The target is a PaaI family thioesterase from Actinomycetaceae.

Target sequence: MAEEDNGPDRAEHAEAMQTSALPPEEEPRSVANALAQKLGIAAVWVSPEKAVFTMPVRGNTQVVGFLHGGATAALCENAASAAANAHAWKQGKVAVGTDISVSHLRPTSKGSVTATAEASLLGRRRTVHKVAVHDERGRLIATALVSNMIVEATY

Starting nanobody, numbered sequentially like the target: QVQLVESVGGLVQPGDSLRLSCAASGPGFNLYTFAWFRQVPGKEREFVSHIALRDDTDYADSVEGRFTISRDSAKRTVYLQMNTLAPEDTAAYYCAAGPFFLFDTREPRFYDSWGQGTLVTVSS

A model of the two together, with the target as the first chain:
Amino acid sequence: MAEEDNGPDRAEHAEAMQTSALPPEEEPRSVANALAQKLGIAAVWVSPEKAVFTMPVRGNTQVVGFLHGGATAALCENAASAAANAHAWKQGKVAVGTDISVSHLRPTSKGSVTATAEASLLGRRRTVHKVAVHDERGRLIATALVSNMIVEATY
Amino acid sequence: QVQLVESVGGLVQPGDSLRLSCAASGPGFNLYTFAWFRQVPGKEREFVSHIALRDDTDYADSVEGRFTISRDSAKRTVYLQMNTLAPEDTAAYYCAAGPFFLFDTREPRFYDSWGQGTLVTVSS
């Protein structure tokens, strides 16, 4: 657990807040989606039209104790990329990210956040998803627009 | 959808080895992530191992070092080599397949194709 003292909600410690949300010392167990593993990102639902992903706030905070905007961006990218690949998969192809734009609307410091990516375009050569991120109370904390290009798998 | 058929399991003694195979039919073999899960009656399915694109592999802590997953694209078959078997390895073993971009390779609900399961019993 974290130890905390003069930050917003710090209740330990000893010394605790900065120590208990530590990432593992080891590399992720597999290289597949290693960043999502480090951030605790989990998939709840995946389809071309919609993907729902969660991420804990703990372990993903910036220096003041709020959820780091970069972690939120990674969550949005993961949700939209999963949906885009589900679309590309139907064509025997893969999706690669081309653009992400995130607007951070409300800070949050506890619990988990949920990203819901919904398709605006499912084309032959590209996809566009809008992502909404909500906290556990249902408040909108961020929005994103994510584009992917559909390409041949070369693996 | 890919169709999956596991080999017949077996009854073995502690310390024995057993190799399971999973034949995959359907297009796109090389674009799938394959995994093995196991289940003891009354418990949830437990991740055992996966093999993903570029033969990237992962193992549950309880089997790492003893089990090896591999695949043969020409035969369209996935293998699980189980060495140094112990009674706690007794379970129904399931082969599963999902898209190469599977976000959480340890979560059963993201695999869209499953074999029928095959029983491995390690006597005490």

All structures and effects reported here come from computational prediction, not from measurement.

## Round 1: L31→R

L31, in the binder's CDR1, packs against target W89. Arginine here is predicted to leave binding essentially unchanged, and the starting design is retained. In a shifted pose, R31 keeps the W89 contact, reaches target G92 and A153, and hydrogen-bonds to the G92 backbone. Its long aliphatic stem may stand in for leucine, but the added contacts bring no evident gain.

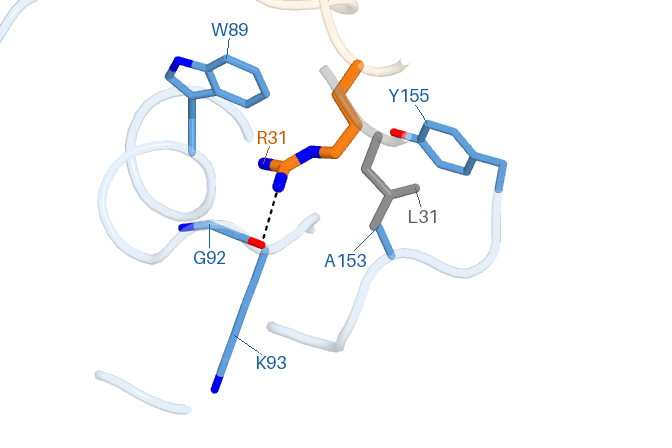
Binder L31→R near target W89, G92 and A153, with the old side chain gray, the new one orange and target residues blue. The close-ups each come from a single predicted structure, whose polar contacts are dashed; the text goes by what most predictions agree on, which may be fewer bonds.

## Round 2: F101→Y

Binder F101, in CDR3, lies against the target's helical residues N85, A86 and W89. Tyrosine is predicted to strengthen binding and is carried forward. Y101 keeps all three contacts and adds target V46, while the pose shifts and binder F103 loses target A43. The hydroxyl plausibly extends the ring's reach while preserving aromatic packing.

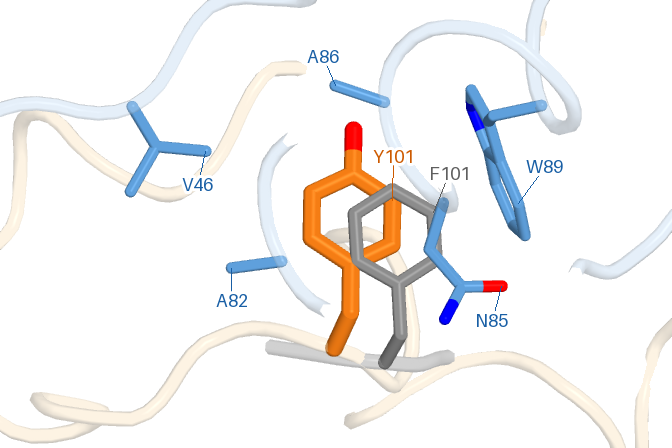
Binder F101→Y with target V46, N85, A86 and W89.

## Round 3: P99→G

P99, in the binder's CDR3, rests on target W89. The mutation is predicted to impair binding and is discarded. The variant cannot be placed reliably on the target. Glycine offers no side chain to the tryptophan and frees the backbone, either of which could be costly.

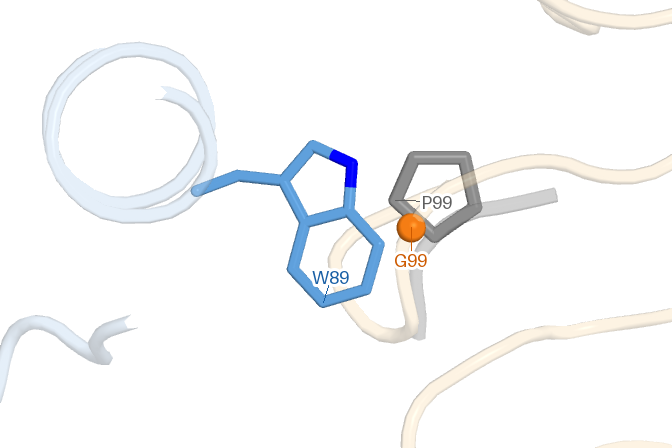
Binder P99→G beside target W89.

## Round 4: D58→Y

In the best design so far, CDR2 residue D58 forms a salt bridge with target R29. Predicted binding is about the same with tyrosine, so aspartate stays. Y58 only grazes target S30 and Q37, but the pose shifts, bringing binder L31 to target G92 and binder F103 to target A43. The salt bridge may contribute little, or the new packing may offset its loss.

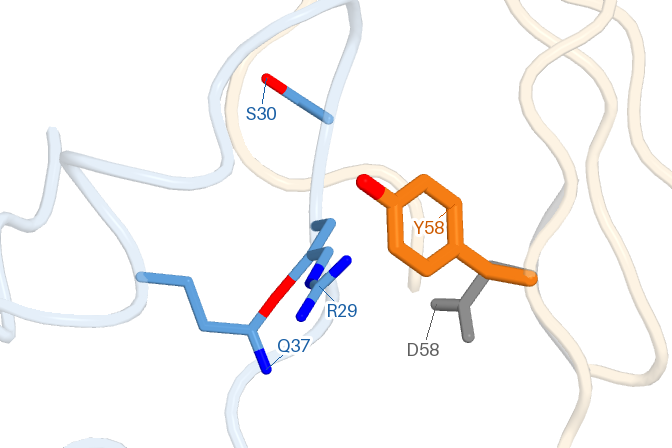
Binder D58→Y with target R29, S30 and Q37.

## Round 5: L31→Y/P99→V

Binder L31 contacts target W89 and A153, and binder P99 also touches W89. Together, the mutations are predicted to diminish binding sharply, and neither is kept. No dependable pose emerges. A bulkier ring and a β-branched residue may both disturb packing around the tryptophan, though their effects cannot be separated.

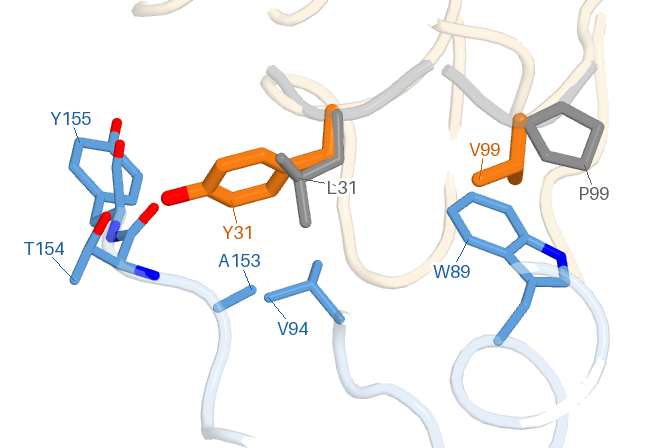
Binder L31→Y/P99→V with target W89, V94 and A153.

## Round 6: L31→F

Here binder L31, which packs on target W89 and A153, is changed alone. Phenylalanine is predicted to weaken binding, so leucine remains. The variant's placement is uncertain. Since arginine was tolerated in the starting design, the difficulty may be the rigid, broad ring rather than side-chain length.

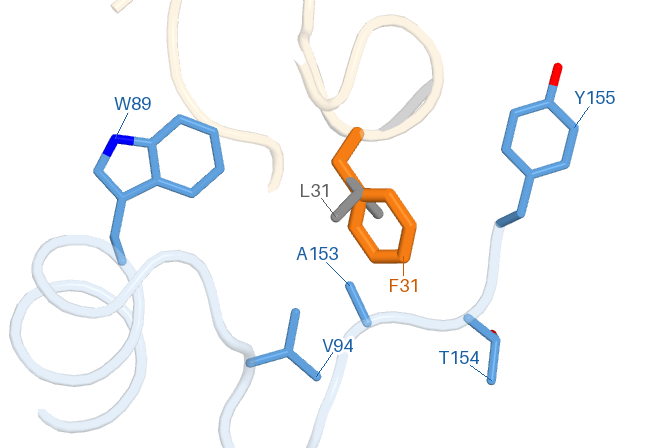
Binder L31→F with target W89, V94 and A153.

## Round 7: Y59→D/P99→L

Binder Y59, in CDR2, makes no consistent target contact, whereas binder P99 meets target W89. This pair is predicted to impair binding severely and is dropped. With no reliable complex to inspect, the cause is unresolved. Leucine could alter the CDR3 conformation, or aspartate could unsettle the nanobody itself.

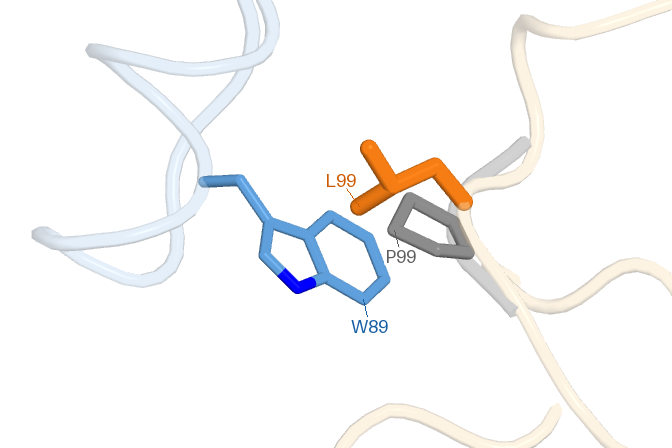
Binder P99→L beside target W89.

## Round 8: F100→I/F103→N

In CDR3, F100 packs against target N85, W89 and V94, and F103 against target N33, F53 and N78. Replacing both is predicted to weaken binding greatly, and the phenylalanines are retained. The variant finds no convincing pose. Removing two aromatic rings probably sacrifices substantial nonpolar contact, although the share of each is unknown.

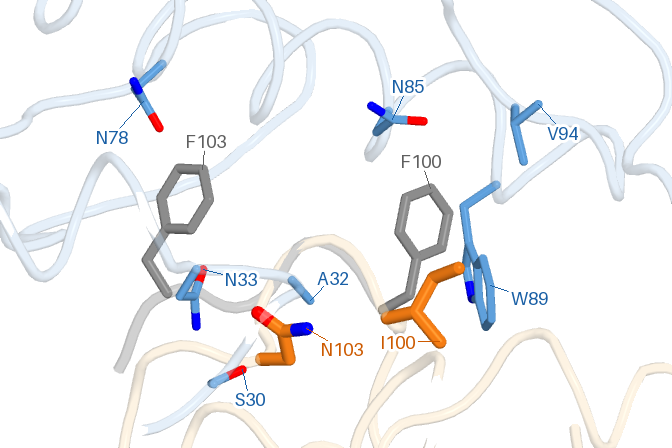
Binder F100→I/F103→N with target N33, N78, N85, W89 and V94.

## Round 9: N30→Y/L31→V

In CDR1, N30 brushes target Y155, while L31 sits against target W89 and A153. The double mutation is predicted to diminish binding and is not adopted. Its binding mode is unresolved. Valine may be too short to replace leucine's packing, or tyrosine may crowd the edge of the interface.

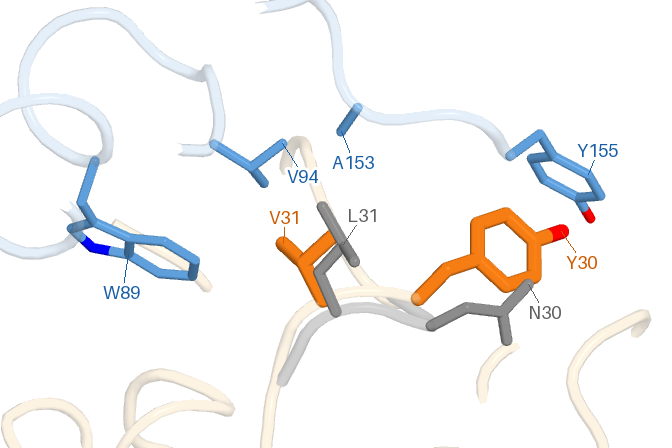
Binder N30→Y/L31→V with target W89, A153 and Y155.

## Round 10: L31→M/P99→A

Binder L31 and P99 both touch target W89, with L31 also reaching target A153. The combination is predicted to impair binding, leaving the best design so far unchanged. No trustworthy pose is obtained. Alanine might share glycine's shortcomings at position 99, but methionine's effect is not isolated.

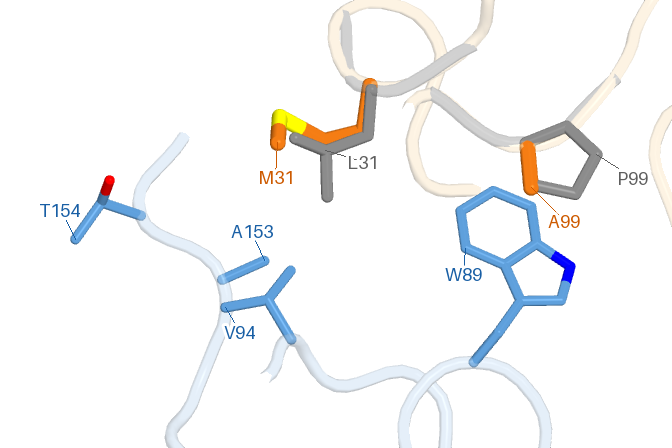
Binder L31→M/P99→A with target W89, V94 and A153.

## Round 11: Y101→H/T105→A

Binder Y101 covers target V46, N85, A86 and W89, while T105, also in CDR3, has no persistent target contact. These mutations are predicted to weaken binding markedly and are set aside. The complex is poorly defined. Histidine's smaller, more polar ring may suit this largely nonpolar patch less well, though losing threonine could also affect the loop.

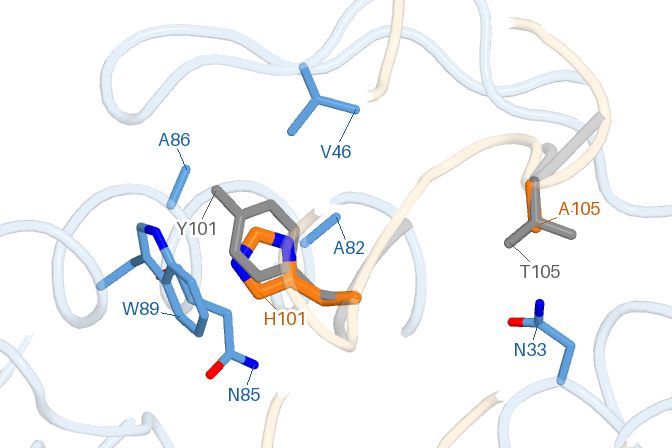
Binder Y101→H/T105→A with target V46, N85, A86 and W89.

## Round 12: P99→R

Binder P99, still packed against target W89, is now replaced by arginine alone. The change is predicted to boost binding and joins Y101 in the best design so far. R99 keeps the W89 contact as the pose shifts. Binder L31 trades target A153 for G92, and binder F103 trades target N33 for A43 and V46.

Proline's rigidity is therefore not essential. Arginine's long stem and flat, charged tip can lie along an indole ring, which may offer more than the shorter side chains tried here.

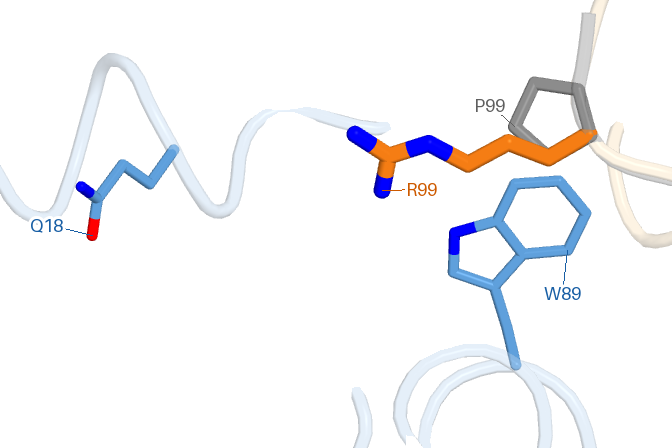
Binder P99→R with target Q18 and W89.

## Round 13: F103→P/D104→N

Binder F103 now contacts target V31, A43, V46, F53 and A82, and forms a backbone-to-backbone hydrogen bond with target A32. Its neighbor D104 lightly touches target R29 and S30. The pair is predicted to diminish binding substantially and is discarded. No pose is well supported. Proline removes an aromatic ring and a backbone NH, while asparagine removes a negative charge near target R29, so either might contribute.

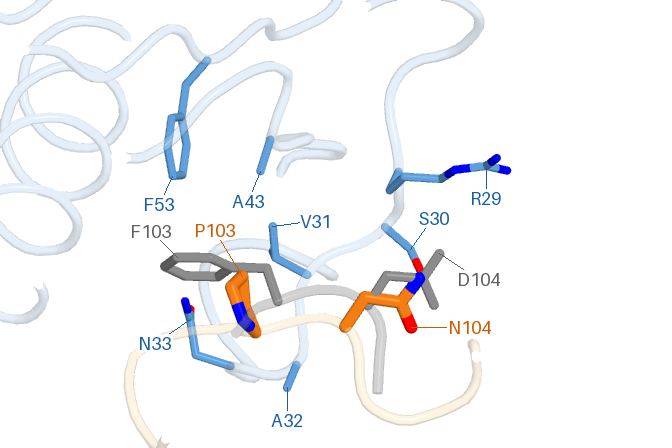
Binder F103→P/D104→N with target R29, S30, A32, A43 and F53.

## Round 14: G28→N/F103→P

G28, in the binder's CDR1, has no stable target contact, while binder F103 has the packing and backbone bond just described. This combination is predicted to improve binding, and both mutations are carried forward.

N28 packs on target W89 and hydrogen-bonds to its backbone. P103 touches target A43 and makes a backbone hydrogen bond to target N33. In the shifted pose, binder L102 gains target V46, and binder R109 moves away from the like-charged target R29. The new CDR1 contact may compensate for the lost ring, but neither mutation can be credited alone. Proline at 103 is evidently not enough to explain round 13 regardless of context.

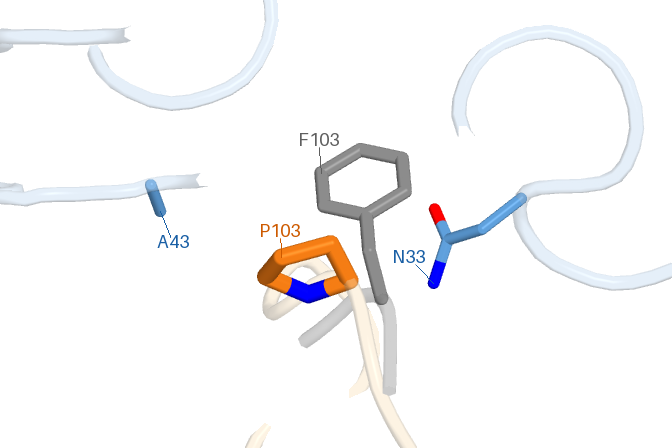
Binder F103→P with target N33 and A43.

## Round 15: Y101→E/P103→Y

Binder Y101 packs on target V46, N85, A86 and W89, and binder P103 engages target N33 and A43. Mutating both is predicted to weaken binding, so neither change is kept. The nanobody adopts a different pose, in which E101 only skims target A32, and Y103 packs against and hydrogen-bonds to target R29. A carboxylate probably fits the former tyrosine site poorly, and the new R29 contacts do not appear to compensate.

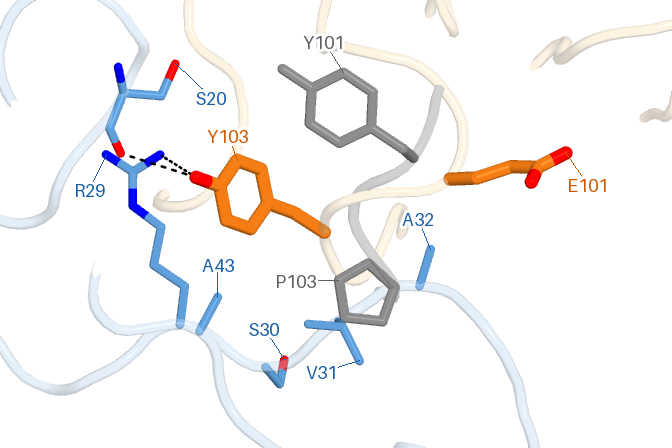
Binder Y101→E/P103→Y with target R29, A32 and A43.

## Round 16: N30→Q/L31→Y

Binder N30 now packs against target Y155, and binder L31 against target W89 and G92. The mutations are predicted to impair binding strongly and are not retained. The variant lacks a reliable pose. Every variant with an aromatic residue at 31 has lost ground, suggesting a poor steric fit, although glutamine may contribute here.

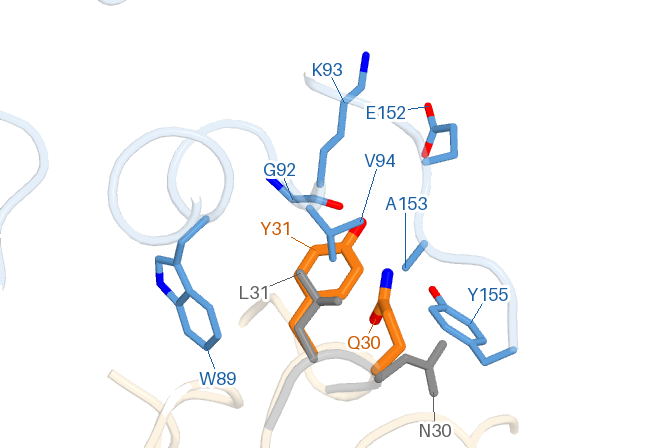
Binder N30→Q/L31→Y with target W89, G92 and Y155.

## Round 17: Y101→F/P103→F

Binder Y101 contacts target V46, N85, A86 and W89, while binder P103 touches target A43 and bonds to N33 through its backbone. Restoring both original phenylalanines is predicted to strengthen binding, and the pair is kept.

F101 retains all four contacts, and F103 packs on target L22, R29 and A43. With the shift in pose, binder D104 gains a backbone-to-backbone hydrogen bond with target S30, although binder R109 again approaches target R29. The added aromatic packing and backbone pairing may outweigh that repulsion. The tyrosine hydroxyl favored in round 2 appears dispensable in this setting.

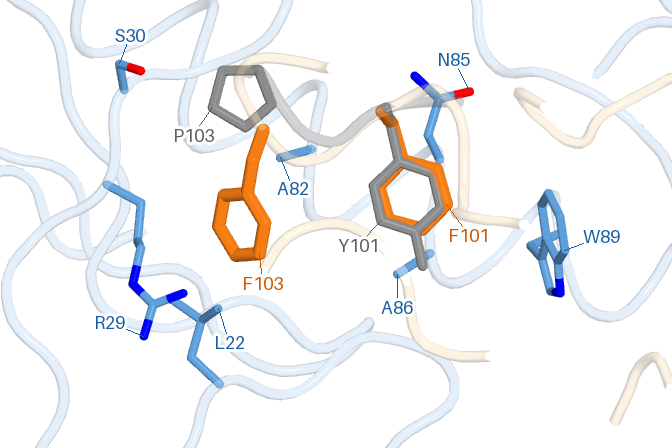
Binder Y101→F/P103→F with target L22, R29, N85, A86 and W89.

## The resulting design and the target's preferences

The design from round 17 is the best overall: QVQLVESVGGLVQPGDSLRLSCAASGPNFNLYTFAWFRQVPGKEREFVSHIALRDDTDYADSVEGRFTISRDSAKRTVYLQMNTLAPEDTAAYYCAAGRFFLFDTREPRFYDSWGQGTLVTVSS

It differs from the start only by G28→N/P99→R, yet is predicted to bind far more strongly, with moderate confidence in the modelled interface.

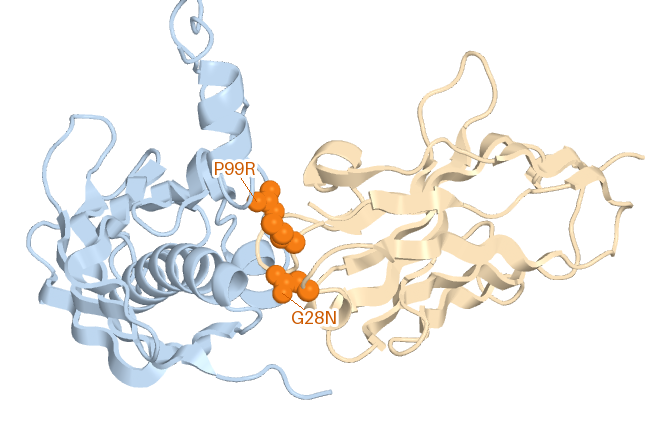
The final complex, with the target pale blue, the binder pale orange and side chains that differ from the start shown as orange spheres.

The predictions favor surrounding target W89 with binder N28, L31, Y32, R99, F100 and F101. Asparagine at 28 supplies a hydrogen bond to the W89 backbone. Arginine at 99 combines tryptophan packing with a hydrogen bond to the target T19 backbone. Position 31 suits leucine, with arginine tolerated in the starting design.

In CDR3, the predictions favor phenylalanine at 100, against target N85 and V94, and phenylalanine or tyrosine at 101, across target V46, N85 and A86. Binder L102 adds nonpolar contact with target V46. Position 103 carries phenylalanine in the best design but can accommodate proline in some contexts, and binder D104 pairs with the target S30 backbone. The salt bridge from binder D58 appears optional.

The predictions disfavor an aromatic ring at binder position 31 and glycine at 99. On the less direct evidence of paired mutations, they also argue against alanine, valine or leucine at 99, histidine or glutamate at 101, and removing the rings at 100 and 103 together.